A phenylalanine on a loop marks this site on the DUF4362 domain-containing protein of Planomicrobium sp. CPCC 101079, alongside hydrophobic strand residues and an acidic loop. The binder is a 123-residue nanobody, numbered sequentially along its chain.

Target: MLDRHGELTNEERFTAFLKNVTLEKKDRINIISFTTEGDPIGNELIFDGSMIKLVVDSTKDQFGSGKVTEIMCKTIKEAESAEQIDYVLEGCNEGDGDIIVLAKWK

Starting binder: QVQLQESGGGLVQAGSSLRLACAATGSKYRIFIMGWYRQAPGKQRGMVAIISDGGNTKYADSVKGRFTISRDNAKNTVYLQMNSLKPEDTATYYCHADYRQYFSADASGYQYWGQGTQVTVSS

Backbone model:
Amino acid sequence: MLDRHGELTNEERFTAFLKNVTLEKKDRINIISFTTEGDPIGNELIFDGSMIKLVVDSTKDQFGSGKVTEIMCKTIKEAESAEQIDYVLEGCNEGDGDIIVLAKWK
Amino acid sequence: QVQLQESGGGLVQAGSSLRLACAATGSKYRIFIMGWYRQAPGKQRGMVAIISDGGNTKYADSVKGRFTISRDNAKNTVYLQMNSLKPEDTATYYCHADYRQYFSADASGYQYWGQGTQVTVSS
Repeated sequence: MLDRHGELTNEERFTAFLKNVTLEKKDRINIISFTTEGDPIGNELIFDGSMIKLVVDSTKDQFGSGKVTEIMCKTIKEAESAEQIDYVLEGCNEGDGDIIVLAKWK
Repeated sequence: QVQLQESGGGLVQAGSSLRLACAATGSKYRIFIMGWYRQAPGKQRGMVAIISDGGNTKYADSVKGRFTISRDNAKNTVYLQMNSLKPEDTATYYCHADYRQYFSADASGYQYWGQGTQVTVSS
């Protein structure tokens, strides 16, 4: 799935991933985002049937951390606001707070 | 909605120090990247320093060795210690926060900016 500065492609694949998490069915998805300079950032979600692993590869980002980061989380949920729908990882093992992985404009 | 509140700007003489602070409130999610950008009149906004929630830092070449960024994750607050200030450091300094582990200026659902604080360095 591609996130091109808030324009999403292949949203159906992300919806299928969410369904598989609900069904406790193993799945994985790549979300490719782009920096202002056009550098790709990989966000991989890997559901093992129980937990979701977030893998963020920012090694190509001139302004980011510049490394691959892995975080284990319990679940993913949809959080709706007036302007957008946020997809949020909860119960994560590193650091404080929930992690937003995707925002979709209404 | 994340709100960023900057403080610590002002008018100083060259060679002086200033310490900027920026507190983030109202965040719904973990803030991975915090930082400082600056913009002088007629110039594009440029990165000064950024810091991850894990303490990794990056600096613009023009400020290396003079500026130090730090962060208090419990307070969601980022600081910029600016030493040996030069007239060239004169700019509006903007606090920046991003929910992602990487920067993308185009994604308004992920990033937030402060209103800016003026730093003026006289010779």

Every structure and binding effect here is computed rather than measured. Each trial makes one swap in the parent, the best binder so far.

Trial 1 puts tyrosine in place of Phe103, a CDR3 residue resting against target Phe63. Would this hurt the binder's grip?

Result: No, predicted binding improves, and the swap is kept. Tyr103 still meets Phe63 and adds a backbone hydrogen bond to target Asp61, although binder Asp106 loses its bond to target His5. The benefit may come from how the loop settles.

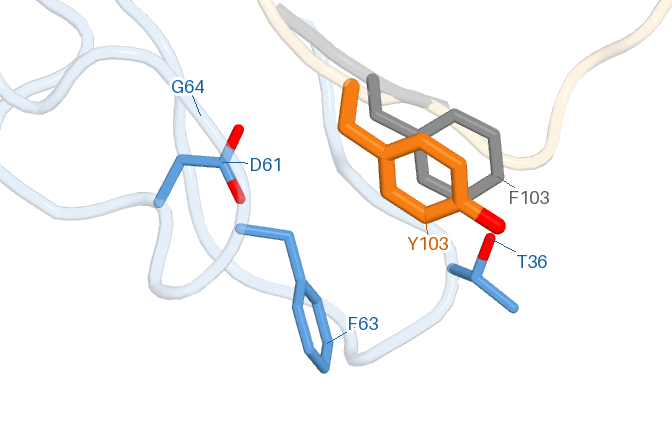
Tyrosine (orange) in place of Phe103 (gray), with target Thr36, Asp61, Phe63 and Gly64 (blue). Here and below, any dashes link polar atoms that lie close in one sampled model; the text goes by what most predictions agree on, which may be fewer bonds.

In trial 2, tryptophan replaces CDR3's Tyr102, which hydrogen-bonds to target Ser33 and touches Ile41 and Val56. Can it be ordered without worrying about binding?

Result: No, binding is expected to drop. Tryptophan reaches target Asn43 but gives up the Ser33 bond, and binder Tyr103 leaves target Phe63. Either loss could contribute.

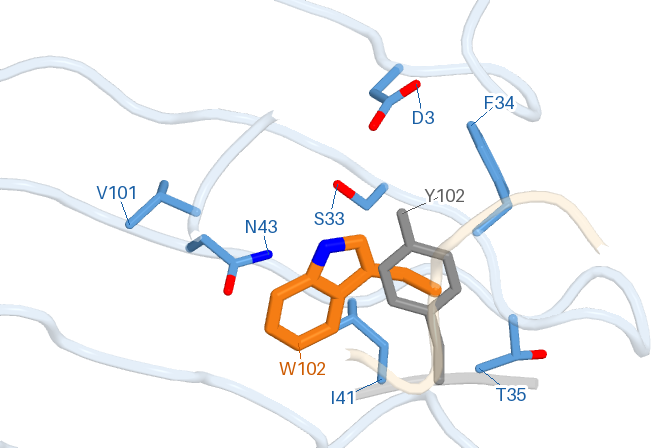
Tryptophan in place of Tyr102 near target Ser33, Ile41 and Asn43, with the old binder laid onto the new pose.

Trial 3 puts asparagine in place of Asp106 in CDR3, which lies against target His5, close to the like-charged Asp3. Would it bind better or worse than the parent?

Result: Far worse, by prediction, with no reliable pose. Removing a repulsion looks attractive, but the carboxylate may support the His5 contact or the loop's shape.

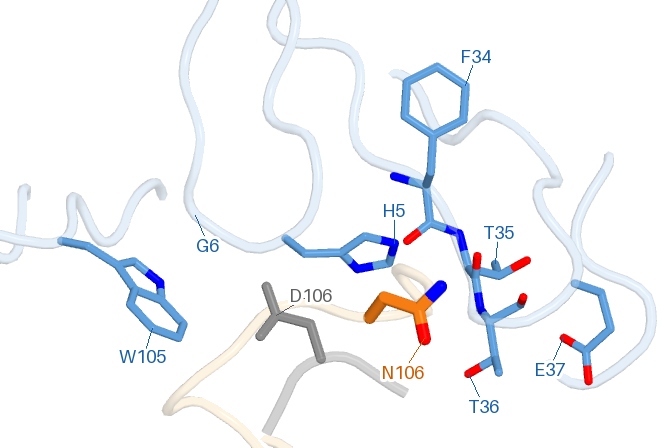
Asparagine in place of Asp106, laid onto the earlier design's pose, near target His5, Thr36 and Trp105.

CDR3's Tyr99 leans on target Ile100. Is tryptophan in its place, in trial 4, tolerated without loss of affinity?

Result: No, predicted affinity falls sharply, and the binder cannot be placed with confidence. The double ring may be too bulky here.

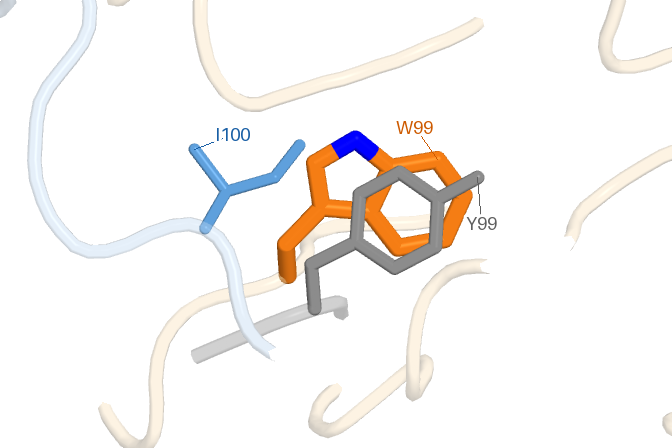
Tryptophan in place of Tyr99, with target Ile100.

Trial 5 puts aspartate in place of Ser52, a CDR2 residue with no lasting target contact. Would this weaken the grip?

Result: No, the modelled grip improves, and the swap joins the parent. Asp52 forms a salt bridge with target Lys67, the likely source of the gain. Binder Ile50 also meets target Gly64, while binder Lys58 leaves target Phe63.

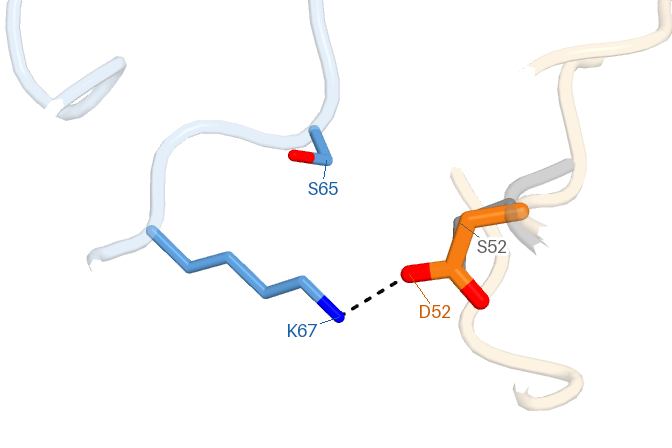
Aspartate in place of Ser52, with target Ser65 and Lys67.

CDR1's Tyr29 hydrogen-bonds to target Asp86 and nestles against Val88, Asp98 and Ile100. Trial 6 swaps it for threonine. Is that safe for binding?

Result: No, computed binding drops steeply, and no dependable pose emerges. Threonine has a hydroxyl but is probably too short to reach Asp86 or cover the hydrophobic patch.

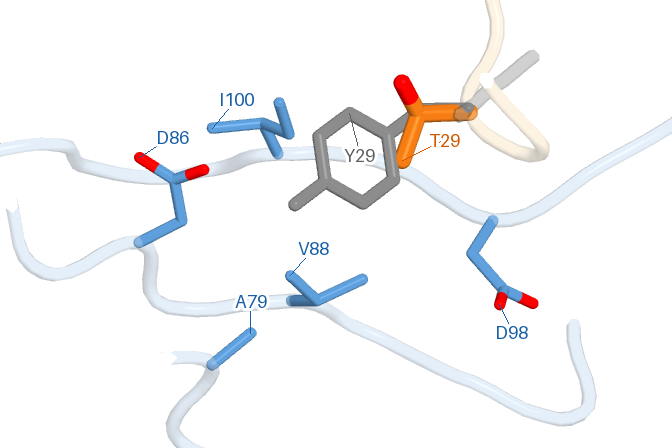
Threonine in place of Tyr29, with target Asp86, Val88, Asp98 and Ile100.

Trial 7 puts alanine in place of Ile50 in CDR2, which touches target Gly64. Does the variant bind better or worse?

Result: Worse, in the prediction. The pose shifts, bringing binder Ala50 and Lys58 against target Phe63. Binder Phe32 leaves target Ile71, and hydrogen bonds to target Gln62 and Thr69 disappear. Isoleucine's bulk may brace the binder's orientation.

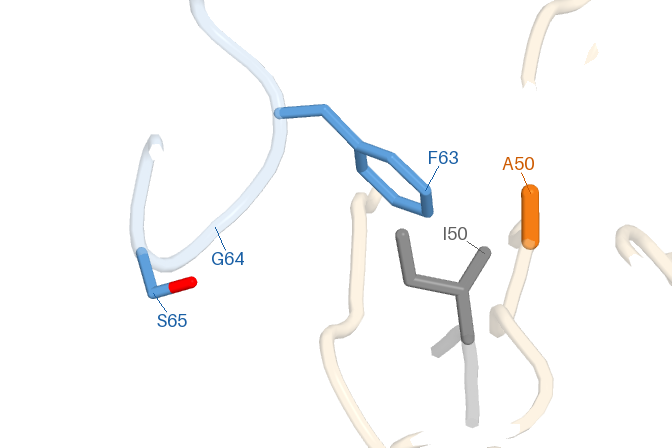
Alanine in place of Ile50, with target Phe63, Gly64 and Ser65.

Trial 8 puts histidine in place of Tyr29, the CDR1 partner of target Asp86, Val88, Asp98 and Ile100. Is affinity preserved?

Result: No, a large loss is predicted, with no trustworthy pose. Histidine offers a ring and threonine a hydroxyl, but this patch seems to need tyrosine's combination of reach, surface and hydrogen bonding.

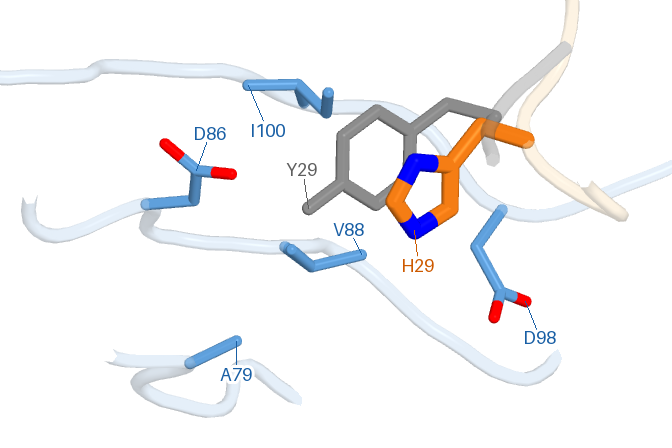
Histidine in place of Tyr29, with target Asp86, Val88, Asp98 and Ile100.

CDR3's Gly109 makes no consistent target contact. Would leucine in its place, in trial 9, hurt the grip?

Result: Yes, predicted binding weakens. Leucine only grazes target Gln84, and the binder moves. It gains hydrogen bonds to target Asn93 and Ser65 but loses those to Thr69 and Ser33, and binder Tyr99 leaves target Ile100. Glycine may allow a loop shape that leucine disturbs.

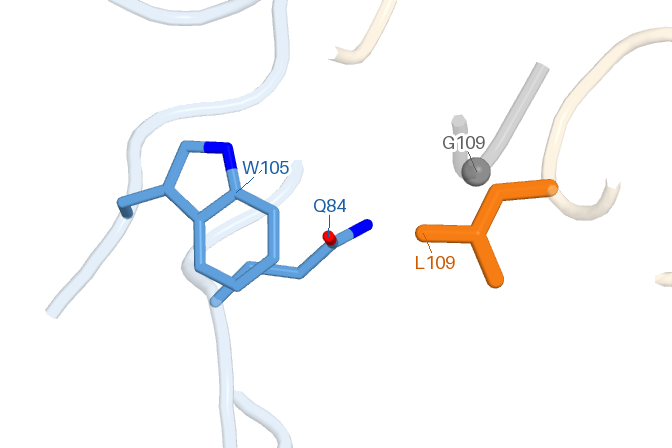
Leucine in place of Gly109, with target Gln84 and Trp105.

Trial 10 puts isoleucine in place of Arg30 in CDR1, which hydrogen-bonds to the target backbone at Glu94, Asp96, Gly97 and Asp98 and touches Gly95 and Ile99. Can it be ordered without risking binding?

Result: No, binding is expected to fall greatly, and the pose becomes uncertain. Isoleucine's side chain cannot donate hydrogen bonds, which probably leaves this acidic loop unanchored.

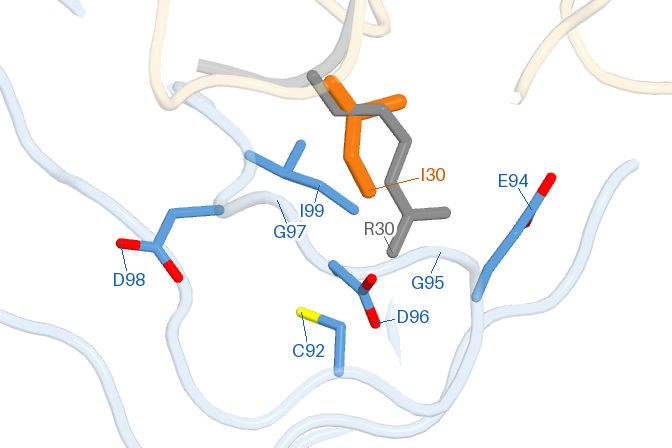
Isoleucine in place of Arg30, with target Glu94 through Ile99.

In CDR3, Tyr102 now hydrogen-bonds to target Ser33 and Asn43 and lies against Ile41 and Val56. Does asparagine in its place, in trial 11, bind better or worse?

Result: Worse, as modelled. Asparagine keeps the Ser33 bond and touches target Phe34, but loses the other partners. The pose shifts, and binder Phe32 leaves target Ile71 and Ile99. A hydrogen bond apparently cannot replace a large ring's packing.

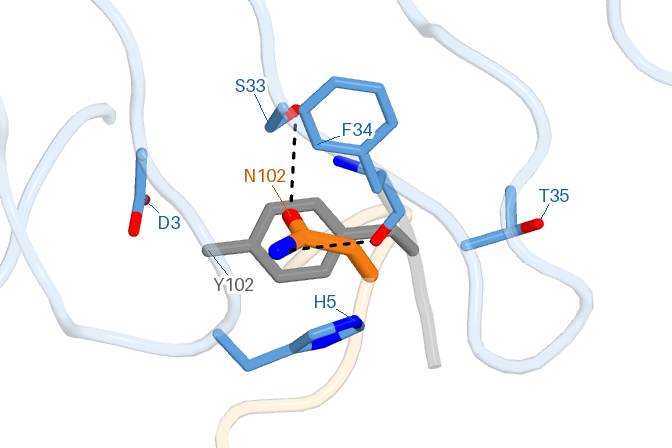
Asparagine in place of Tyr102 near target Ser33 and Phe34, with the old binder laid onto the new pose.

Trial 12 puts histidine in place of Ser108, a CDR3 residue touching target Trp105. Is it tolerated?

Result: Yes, predicted affinity even improves, and the swap is carried forward. His108 still meets Trp105, and binder Ile50 regains target Phe63. The imidazole ring plausibly offers the indole more surface than serine does.

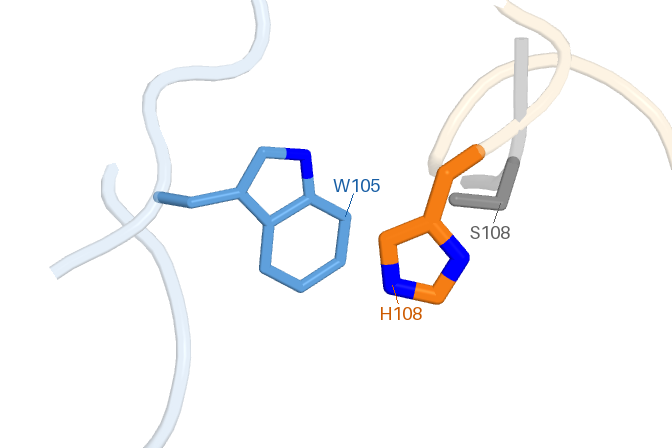
Histidine in place of Ser108, with target Trp105.

CDR3's Tyr110 covers target Ile100, Leu102 and Ala103 and hydrogen-bonds to the Ala103 backbone. Would leucine in its place, in trial 13, loosen the grip?

Result: Yes, computed binding is much weaker. Leucine retains Ile100 and Ala103 but loses Leu102 and the hydrogen bond, suggesting that hydrophobicity alone is insufficient along this strand.

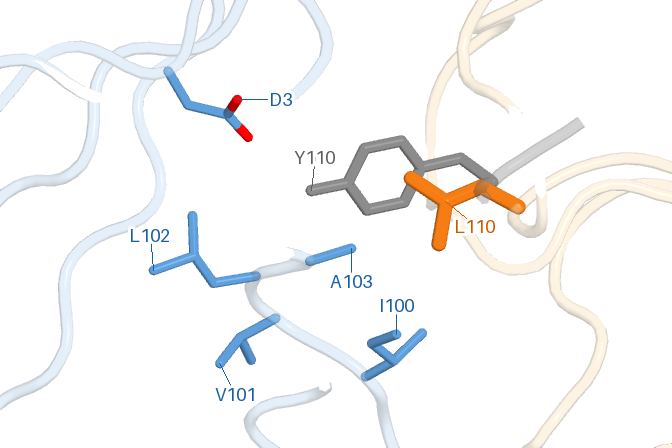
Leucine in place of Tyr110, with target Ile100, Leu102 and Ala103.

Trial 14 puts aspartate in place of Tyr110, against the same target Ile100, Leu102 and Ala103. Is this swap safe to order?

Result: No, predicted binding drops heavily. Asp110 finds no stable partner, the pose moves, and binder Asp52 loses its salt bridge to target Lys67. A short, charged side chain probably suits this hydrophobic surface poorly.

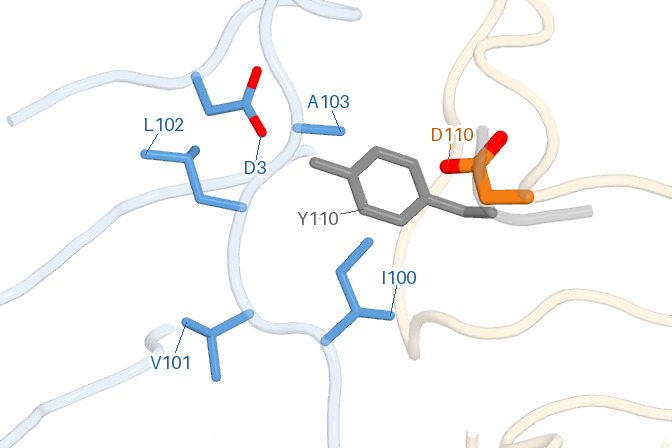
Aspartate in place of Tyr110, with target Asp3, Ile100, Leu102 and Ala103.

Trial 15 puts tryptophan in place of Tyr99, still against target Ile100, in a parent now carrying Asp52 and His108. Is binding better or worse?

Result: Far worse by prediction, again without a credible pose. The repeat suggests that the difficulty is local, perhaps a lack of room.

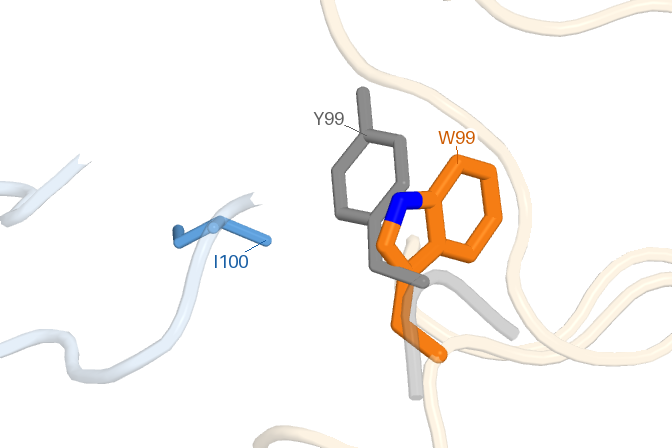
Tryptophan in place of Tyr99, with target Ile100.

Trial 16 puts tryptophan in place of Tyr102, which now hydrogen-bonds to target Ser33 and Asn43 and touches Ile41, Val56 and Asp61. Does this parent tolerate it?

Result: Yes, predicted affinity is about unchanged, and the parent keeps tyrosine. Tryptophan touches the same residues without the hydrogen bonds, so ring packing may matter more than those bonds. The contrast with trial 2 suggests that the swap's cost depends on the surrounding design.

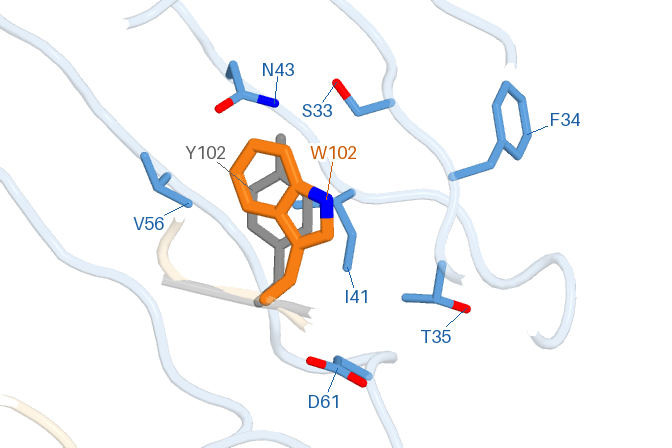
Tryptophan in place of Tyr102, with target Ser33, Ile41, Asn43, Val56 and Asp61.

The best design comes from trial 12, with aspartate in place of Ser52, tyrosine in place of Phe103 and histidine in place of Ser108. It is predicted to bind far better than the start, with moderate confidence in its modelled interface.

Final binder: QVQLQESGGGLVQAGSSLRLACAATGSKYRIFIMGWYRQAPGKQRGMVAIIDDGGNTKYADSVKGRFTISRDNAKNTVYLQMNSLKPEDTATYYCHADYRQYYSADAHGYQYWGQGTQVTVSS

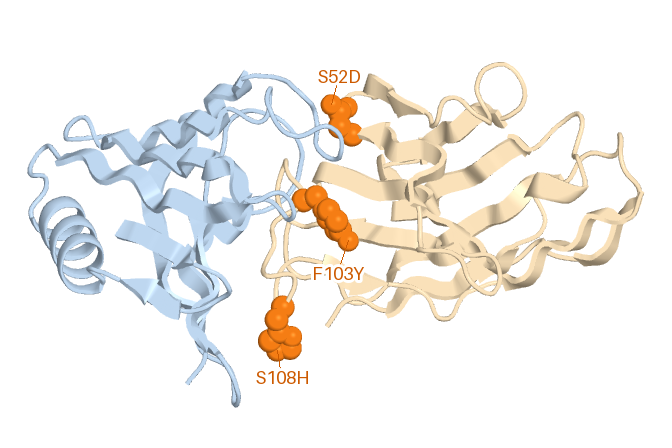
The final complex, with the target pale blue, the binder pale orange and the changed side chains as orange spheres.

The predictions favor a binder with tyrosines at 29, 99 and 110 around target Ile100, and arginine at 30 to hold the acidic loop's backbone. They also favor a large aromatic at binder position 102, tyrosine at 103 against target Phe63, aspartate at 52 facing target Lys67, aspartate at 106 beside target His5, and histidine at 108 on target Trp105.

In the binder, they argue against shrinking Tyr29, Ile50, Tyr102 or Tyr110, enlarging Tyr99 or Gly109, and removing the charge of Arg30 or Asp106.